Scientist: The target is a Lar family restriction alleviation protein from Maricaulaceae: MTIEEFKYMLPCPICGGQFQCGPHRYEGHTLDVYRVHVCGGCELGNHDGWGREHEAKLIALCERNGESIPERLPNGLLPFNPPRRRG

The starting nanobody, numbered sequentially, is: DVQLVESGGGLVQPGGSLRLSCAASGDVRRILYTGWYRQAPGKQRELVATIDNNGGTNYADSVKGRFTISRDNAKNTVYLQMNSLRPEDTAVYYCNADKLLLTAVLEEYWGQGTLVTVSS

Here is the predicted structure of the unmutated complex.
């Protein structure tokens, strides 16, 4: 049995939900400053800013990555997928 | 676990062309994005072009219409075709790649750089 014969399912690092990321379908979204790939449910639910229950994880990701915490949206939430600052 | 090696840099006159190559080796599974950055002396590193797994491309405004990024999956190699070169294109060009780990975390890799000098 080889892994190439099955759908490649990964747990979303934010919500824990499963999503397919390979070999033939790539679900979800890559997040630039946070440096993770999240499920489609996270995009749908957090497109206008991350729900506050997720802030600690997102802040921890920025710290791990050596990135500044992104500027919050006018609604006070962290942005869903802000670009990394280019040095 | 992934090694990126750039080649193809050199000295060229304004209006000339060069093709840069970025060969990836090691465990190249799940490289989702590959790109080219450049850095001129005393300047900040800037994005030049990216290519994703679906063939989607993105270019800096300063190079649109002159540079083309492409990929040969059989060779695990990404190319940057640079045409109509200008002195302001002079820089060290770096290859960069994002690999998706099984934890859904991205791991970033950089090459050593290749020098492009555009001078009359």
């Amino acid at each position: 049995m080889t892994i190439e014969e099955f759908k490649y399912m990964l747990p979303c690092p934010i919500c824990g939900g499963q999503f397919q990321c390979g070999p033939h379908r790539y679900e979800g979204h890559t997040l630039d400053v946070y440096r993770v790939h999240v499920c489609g449910g996270c995009e749908l639910g957090n497109h206008d800013g991350w729900g506050r229950e997720h802030e600690a994880k997102l802040i921890a990701l920025c710290e791990r990555n050596g990135e500044s915490i992104p500027e919050r949206l006018p609604n006070g939430l962290l942005p869903f997928n802000p670009p990394r600052r280019r040095g | 676990d992934v090694q990126l090696v750039e080649s193809g840099g050199g000295l060229v006159q304004p209006g000339g062309s060069l093709r840069l190559s970025c060969a990836a080796s090691g465990d190249v599974r799940r490289i989702l994005y590959t790109g080219w950055y450049r850095q001129a002396p005393g300047k900040q590193r800037e994005l030049v072009a990216t290519i994703d797994n679906n063939g989607g491309t993105n270019y800096a405004d300063s190079v649109k219409g002159r540079f083309t990024i492409s990929r040969d999956n059989a060779k695990n190699t990404v190319y940057l075709q640079m045409n109509s070169l200008r002195p302001e294109d002079t820089a060290v060009y770096y290859c960069n790649a994002d690999k998706l780990l099984l934890t859904a975390v991205l791991e970033e890799y950089w090459g050593q750089g290749t020098l492009v000098t555009v001078s009359s």

All structures and effects on binding here are computational predictions, not measurements.

The first round is N53A+N54T, in CDR2. What happens?

Colleague: Predicted affinity increases. The binder's N53 only grazes target Y26 and N54 has no lasting contact, whereas A53 and T54 both rest against that tyrosine. Their methyl groups may suit its ring better than polar amides do, though neither mutation can take the credit alone. Although binder L102 loses touch with target Y8, this becomes the working design.

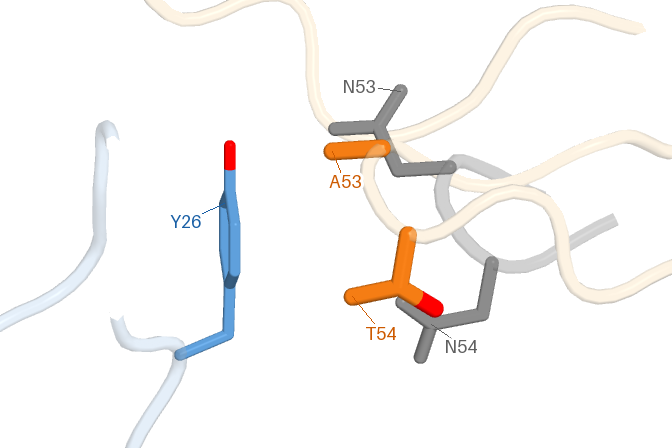
N53A+N54T beside target Y26, with old side chains in gray, new ones in orange and target residues in blue. These views use one predicted model apiece and draw its polar contacts as dashes; the description keeps to bonds found in a majority of the models.

Scientist: What about L100I+V105K, in CDR3?

Colleague: The calculation disfavors the pair, so it is dropped. I100 keeps the leucine's contacts with target L10, C21 and H37. V105 lies against target R64, while K105 touches target V36 and brings a positive charge close to that arginine. Repulsion is a plausible cause, but the isoleucine could contribute too.

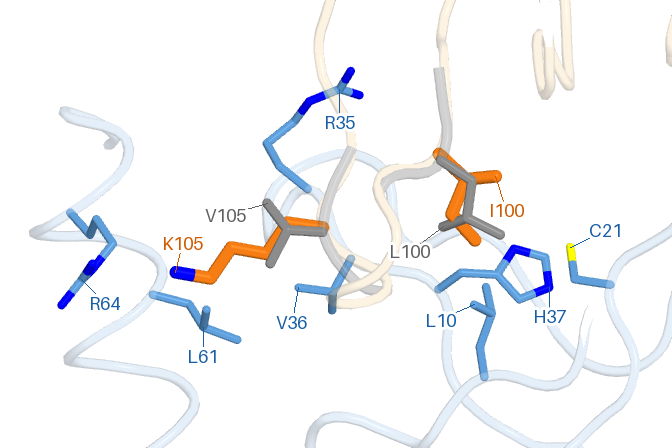
L100I+V105K with target L10, C21, H37, V36 and R64.

Scientist: And A104Q, in the same loop?

Colleague: It is predicted to be harmful and is not kept. A104 nestles against target P13 and F19, with its backbone hydrogen-bonded to that of target H37. Glutamine trades all this for a hydrogen bond to the backbone of target P11. The nanobody moves, losing other contacts, including the backbone bond between its L106 and target R35. The site seems too tight for a long side chain.

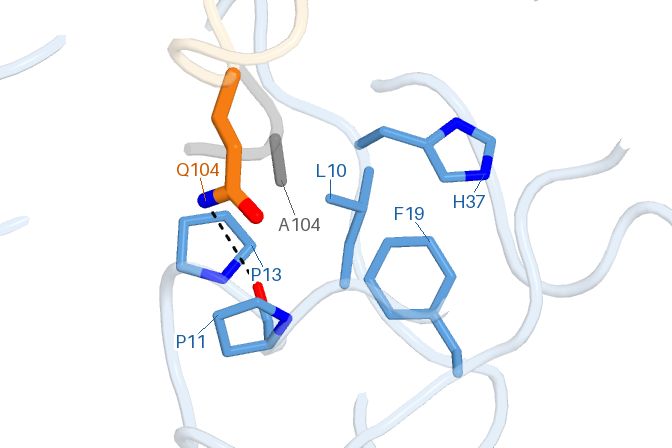
A104Q among target P11, P13, F19 and H37.

Scientist: How does V105L fare on its own?

Colleague: It is favored by the calculation and joins the working design. Valine sits against target R64, while leucine lightly brushes target R35, V36, L61 and R64. A longer nonpolar side chain may cover more of this patch, but such faint contacts don't fully explain the gain.

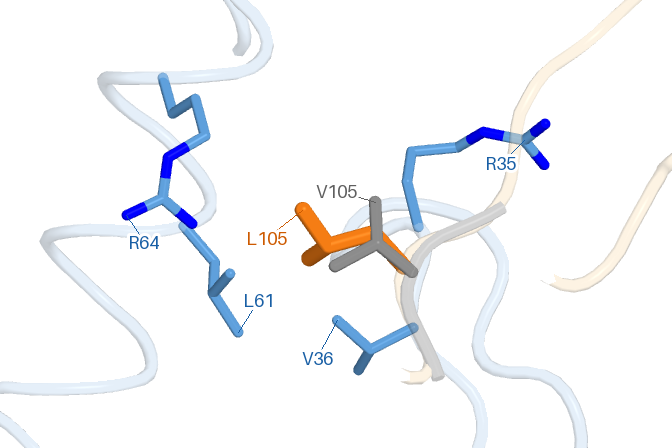
V105L near target R35, V36, L61 and R64.

Scientist: With L105 in place, what does A104Q do?

Colleague: Predicted affinity decreases sharply. Alanine still fits against target P13 and F19 and bonds to the H37 backbone, but with glutamine no reliable binding arrangement emerges, so there are no new contacts to interpret. Crowding remains a reasonable guess, and A104 stays.

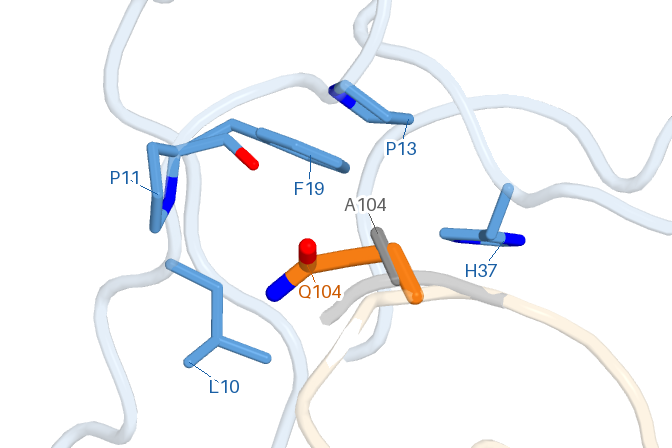
A104Q with target L10, P11, P13, F19 and H37.

Scientist: Next is E108Q, toward the end of CDR3.

Colleague: That is disfavored, and the glutamate remains. E108 forms a salt bridge with target R84. Neutral glutamine instead lies along target R35 and hydrogen-bonds to it, while the binder's D98 loses its own salt bridge to R35. Binder L32 and L100 also lose target H37. These arginines apparently prefer charged partners.

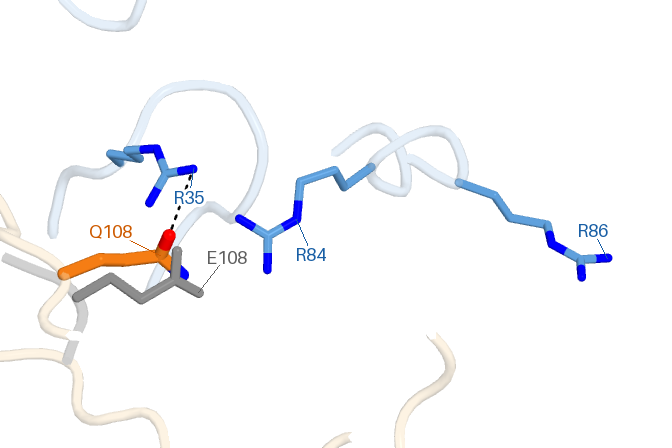
E108Q near target R35, R84 and R86.

Scientist: What does R30N do in CDR1?

Colleague: It lowers predicted affinity, so R30 is retained. The arginine touches target Y8 and C21, hydrogen-bonds to Y8, and makes a backbone hydrogen bond to target E4. Asparagine keeps only the packing with Y8. It is polar too, but probably too short to serve the same partners.

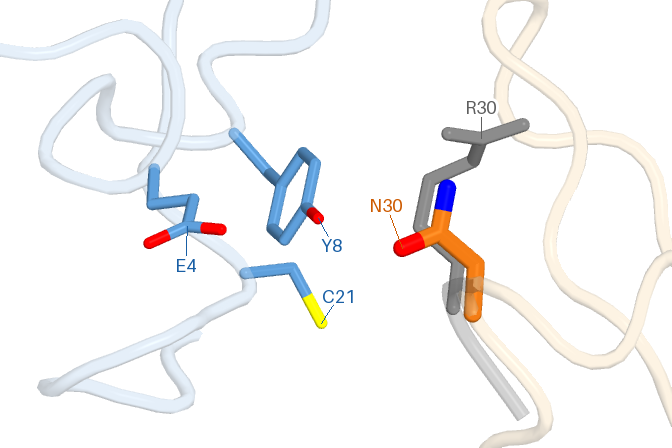
R30N with target E4, Y8 and C21.

Scientist: Back in CDR3, how about T103L?

Colleague: The calculation strongly disfavors it, and it is discarded. T103 makes only glancing contact with target P13, yet the leucine variant has no dependable modelled complex. The contacts don't explain that. Perhaps threonine helps shape the loop that presents its neighbors to the target.

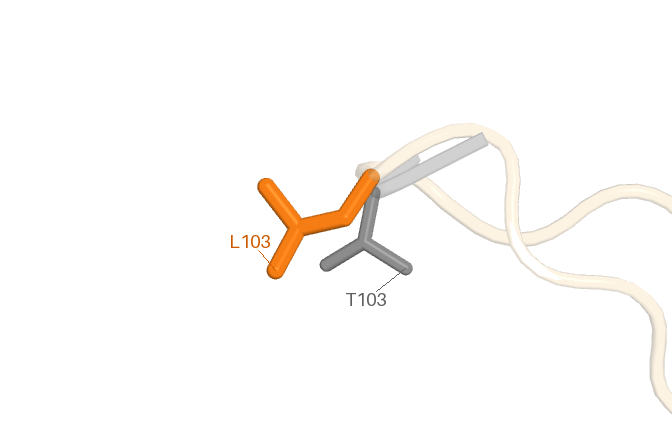
T103L, with no target residue close enough to be drawn.

Scientist: And L105F?

Colleague: Phenylalanine is predicted to be helpful, and the working design takes it on. Where leucine merely skims the surface, the ring settles against target V36 and the helical residues L61 and R64. A broad aromatic side chain can cover both aliphatic groups and the arginine's stalk, which probably fills this patch better.

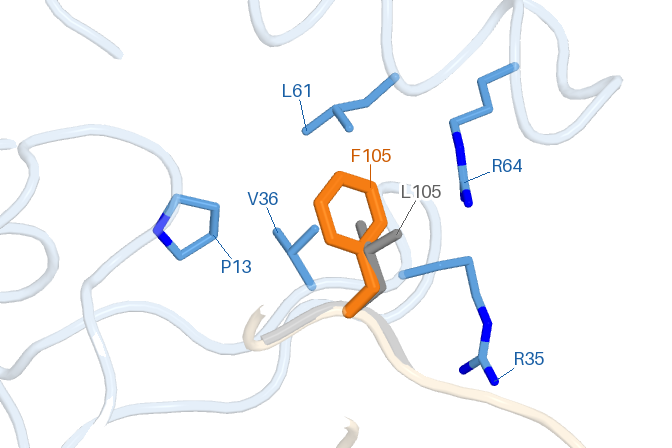
L105F with target V36, L61 and R64.

Scientist: What about the same substitution next door, L106F?

Colleague: Here predicted affinity decreases steeply, so L106 stays. Both side chains contact target T30, R35 and V36, but phenylalanine loses the backbone hydrogen bond to R35. Binder Y33 gains a hydrogen bond to T30, while binder R30 loses its bond to target Y8, and binder I31 and R71 leave target M1. The ring may pry the loop off the target's strand.

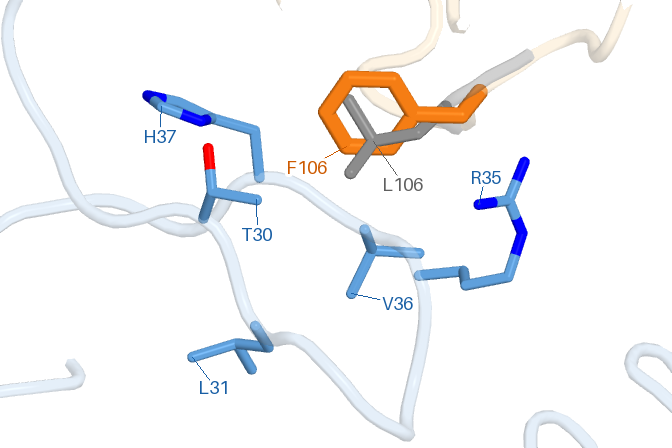
L106F against target T30, R35 and V36.

Scientist: The next round is Y33F+T34W, in CDR1.

Colleague: Together they are predicted to be very harmful, and neither is kept. F33 meets target T30 just as tyrosine does. T34 touches target M1, but W34 finds no consistent partner. Binder I31 also loses M1, and binder R30 loses its hydrogen bonds to target E4 and Y8. Tryptophan's bulk may distort CDR1, though the missing tyrosine hydroxyl could matter as well.

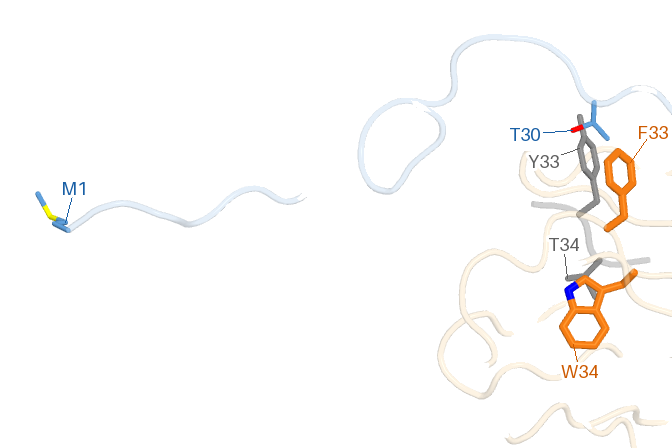
Y33F+T34W with target M1 and T30.

Scientist: What happens with A104G?

Colleague: It is heavily disfavored, and alanine holds its place. Glycine preserves the backbone bond to target H37 but has no methyl group to offer target P13 and F19. Farther away, binder I31 and R71 lose target M1, and binder N73 loses target I3. Taken with the glutamine results, this suggests a small hollow that needs filling without crowding. Glycine may also loosen the loop.

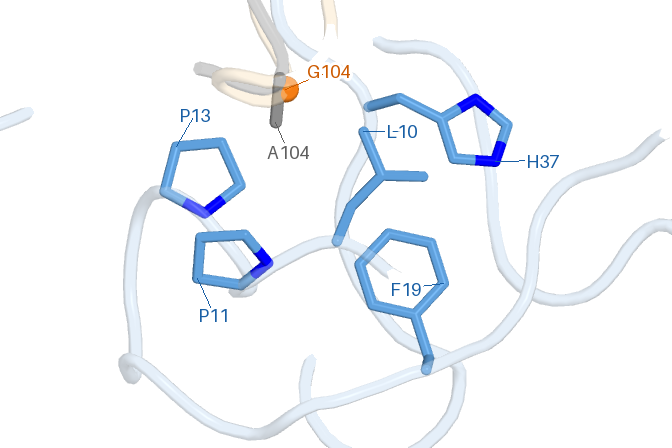
A104G beside target P13, F19 and H37.

Scientist: How does R29L in CDR1 compare?

Colleague: Predicted affinity decreases, so it is set aside. R29 only brushes target T2, E4 and Y8, and leucine makes no persistent contact. Binder L32 picks up target C21, but the binder's R30 hydrogen bonds and the contact between its I31 and target M1 disappear. The arginine may help position CDR1, possibly through attraction to the acidic E4.

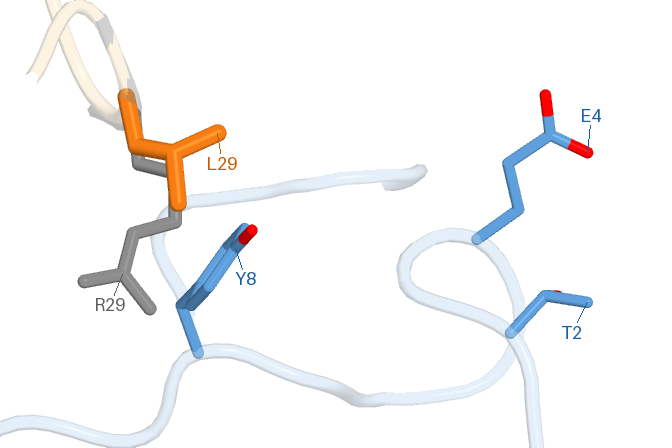
R29L near target T2, E4 and Y8.

Scientist: And L102Y, in CDR3?

Colleague: Tyrosine is predicted to be harmful and is not adopted. In the working design, L102 lies against target Y8 and L10, whereas Y102 only skirts target L10 and P11. Despite small gains nearby, binder R30 again loses its hydrogen bonds and binder I31 loses target M1. The larger, rigid ring seems a poorer fit for this spot.

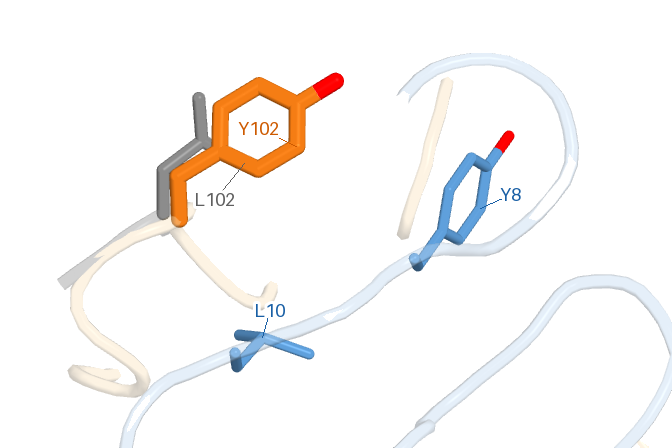
L102Y with target Y8 and L10.

Scientist: What does T34E do alone?

Colleague: The calculation disfavors it, leaving T34 in place. Threonine touches target M1, but glutamate has no stable contact. Binder I31 loses M1 too, and binder L100 loses target F19. With both glutamate and tryptophan failing to keep the methionine contact, a compact, uncharged residue looks better suited here.

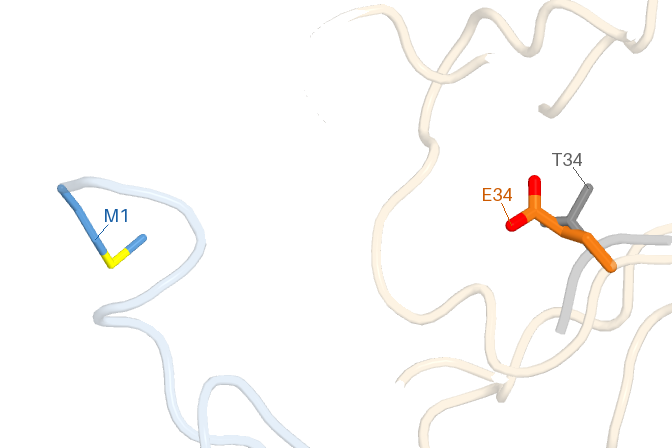
T34E beside target M1.

Scientist: How about L32Y+F105L?

Colleague: Predicted affinity decreases substantially, and the working design is unchanged. Y32 keeps the leucine's contacts with target Y26 and H37 and adds target C21. L105 retains target R64 but gives up the phenylalanine's hold on V36 and L61, and binder L100 loses target F19. The earlier direct comparison favors phenylalanine at 105, so that reversal probably explains some of the drop. The tyrosine's own effect is unresolved.

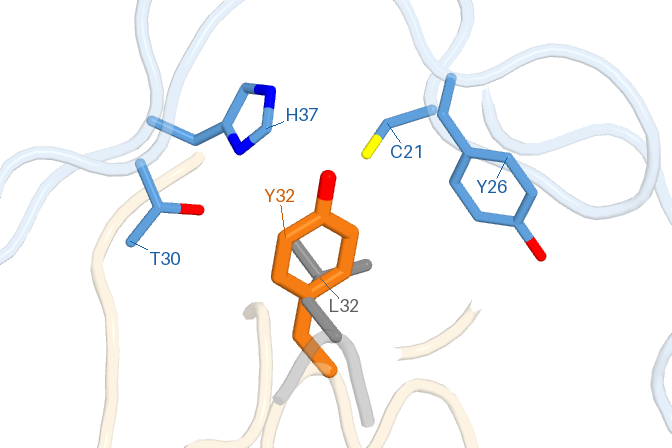
L32Y with target C21, Y26, T30 and H37.

Scientist: And L102V?

Colleague: It is predicted to be highly harmful, so leucine stays. Valine loses target Y8 and makes only faint contact with target L10 and P11. The binder's R30 hydrogen bonds and its I31 contact with target M1 go as well. Since both a smaller and a larger residue are disfavored, leucine's particular length and shape seem to matter.

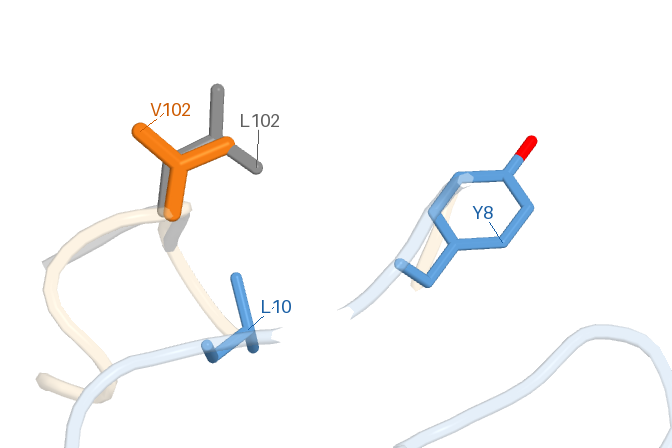
L102V with target Y8 and L10.

Scientist: Which design comes out best overall?

Colleague: The one carrying N53A+N54T+V105F. Its predicted affinity is far higher than the starting nanobody's, although confidence in the modelled interface is only moderate. Its sequence is: DVQLVESGGGLVQPGGSLRLSCAASGDVRRILYTGWYRQAPGKQRELVATIDATGGTNYADSVKGRFTISRDNAKNTVYLQMNSLRPEDTAVYYCNADKLLLTAFLEEYWGQGTLVTVSS

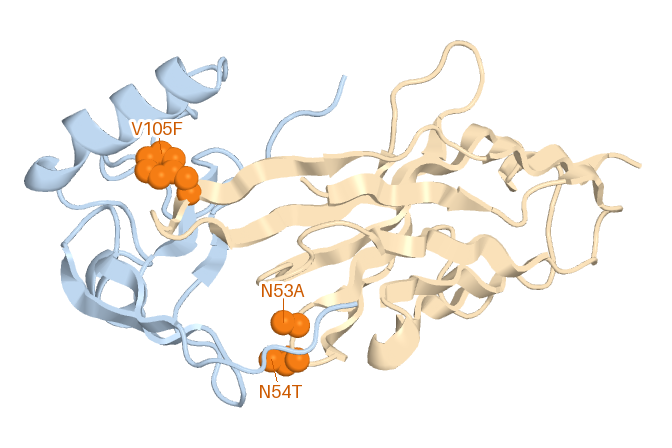
The final complex, with the target pale blue, the binder pale orange and side chains that differ from the start as orange spheres.

Scientist: So what does this target want from a binder?

Colleague: The predictions favor a closely fitted, largely nonpolar CDR3. Binder L100 covers target L10, F19, C21 and H37, and L102 meets target Y8 and L10. Position 104 suits alanine, against target P13 and F19, while 105 suits an aromatic ring across target V36, L61 and R64. The backbones of binder A104 and L106 bond to the target's strand at H37 and R35. Acidic side chains at binder positions 98 and 108 pair with target R35 and R84.

In CDR1, the predictions favor arginines at 29 and 30, the latter bonding to target E4 and Y8, and a compact threonine at 34 beside target M1. In CDR2, they favor the small alanine and threonine pair at 53 and 54, against target Y26.

They argue against resizing binder residues 102 or 104, putting leucine at 103 or phenylalanine at 106, and neutralizing 108. Charge or bulk at 34 and a positive charge near target R64 also look unfavorable, though the evidence for those last two comes from paired mutations. Extra bulk is predicted to help at 105, where there appears to be open surface to cover, while elsewhere it often comes with lost backbone bonds or a loosened hold on the start of the target chain.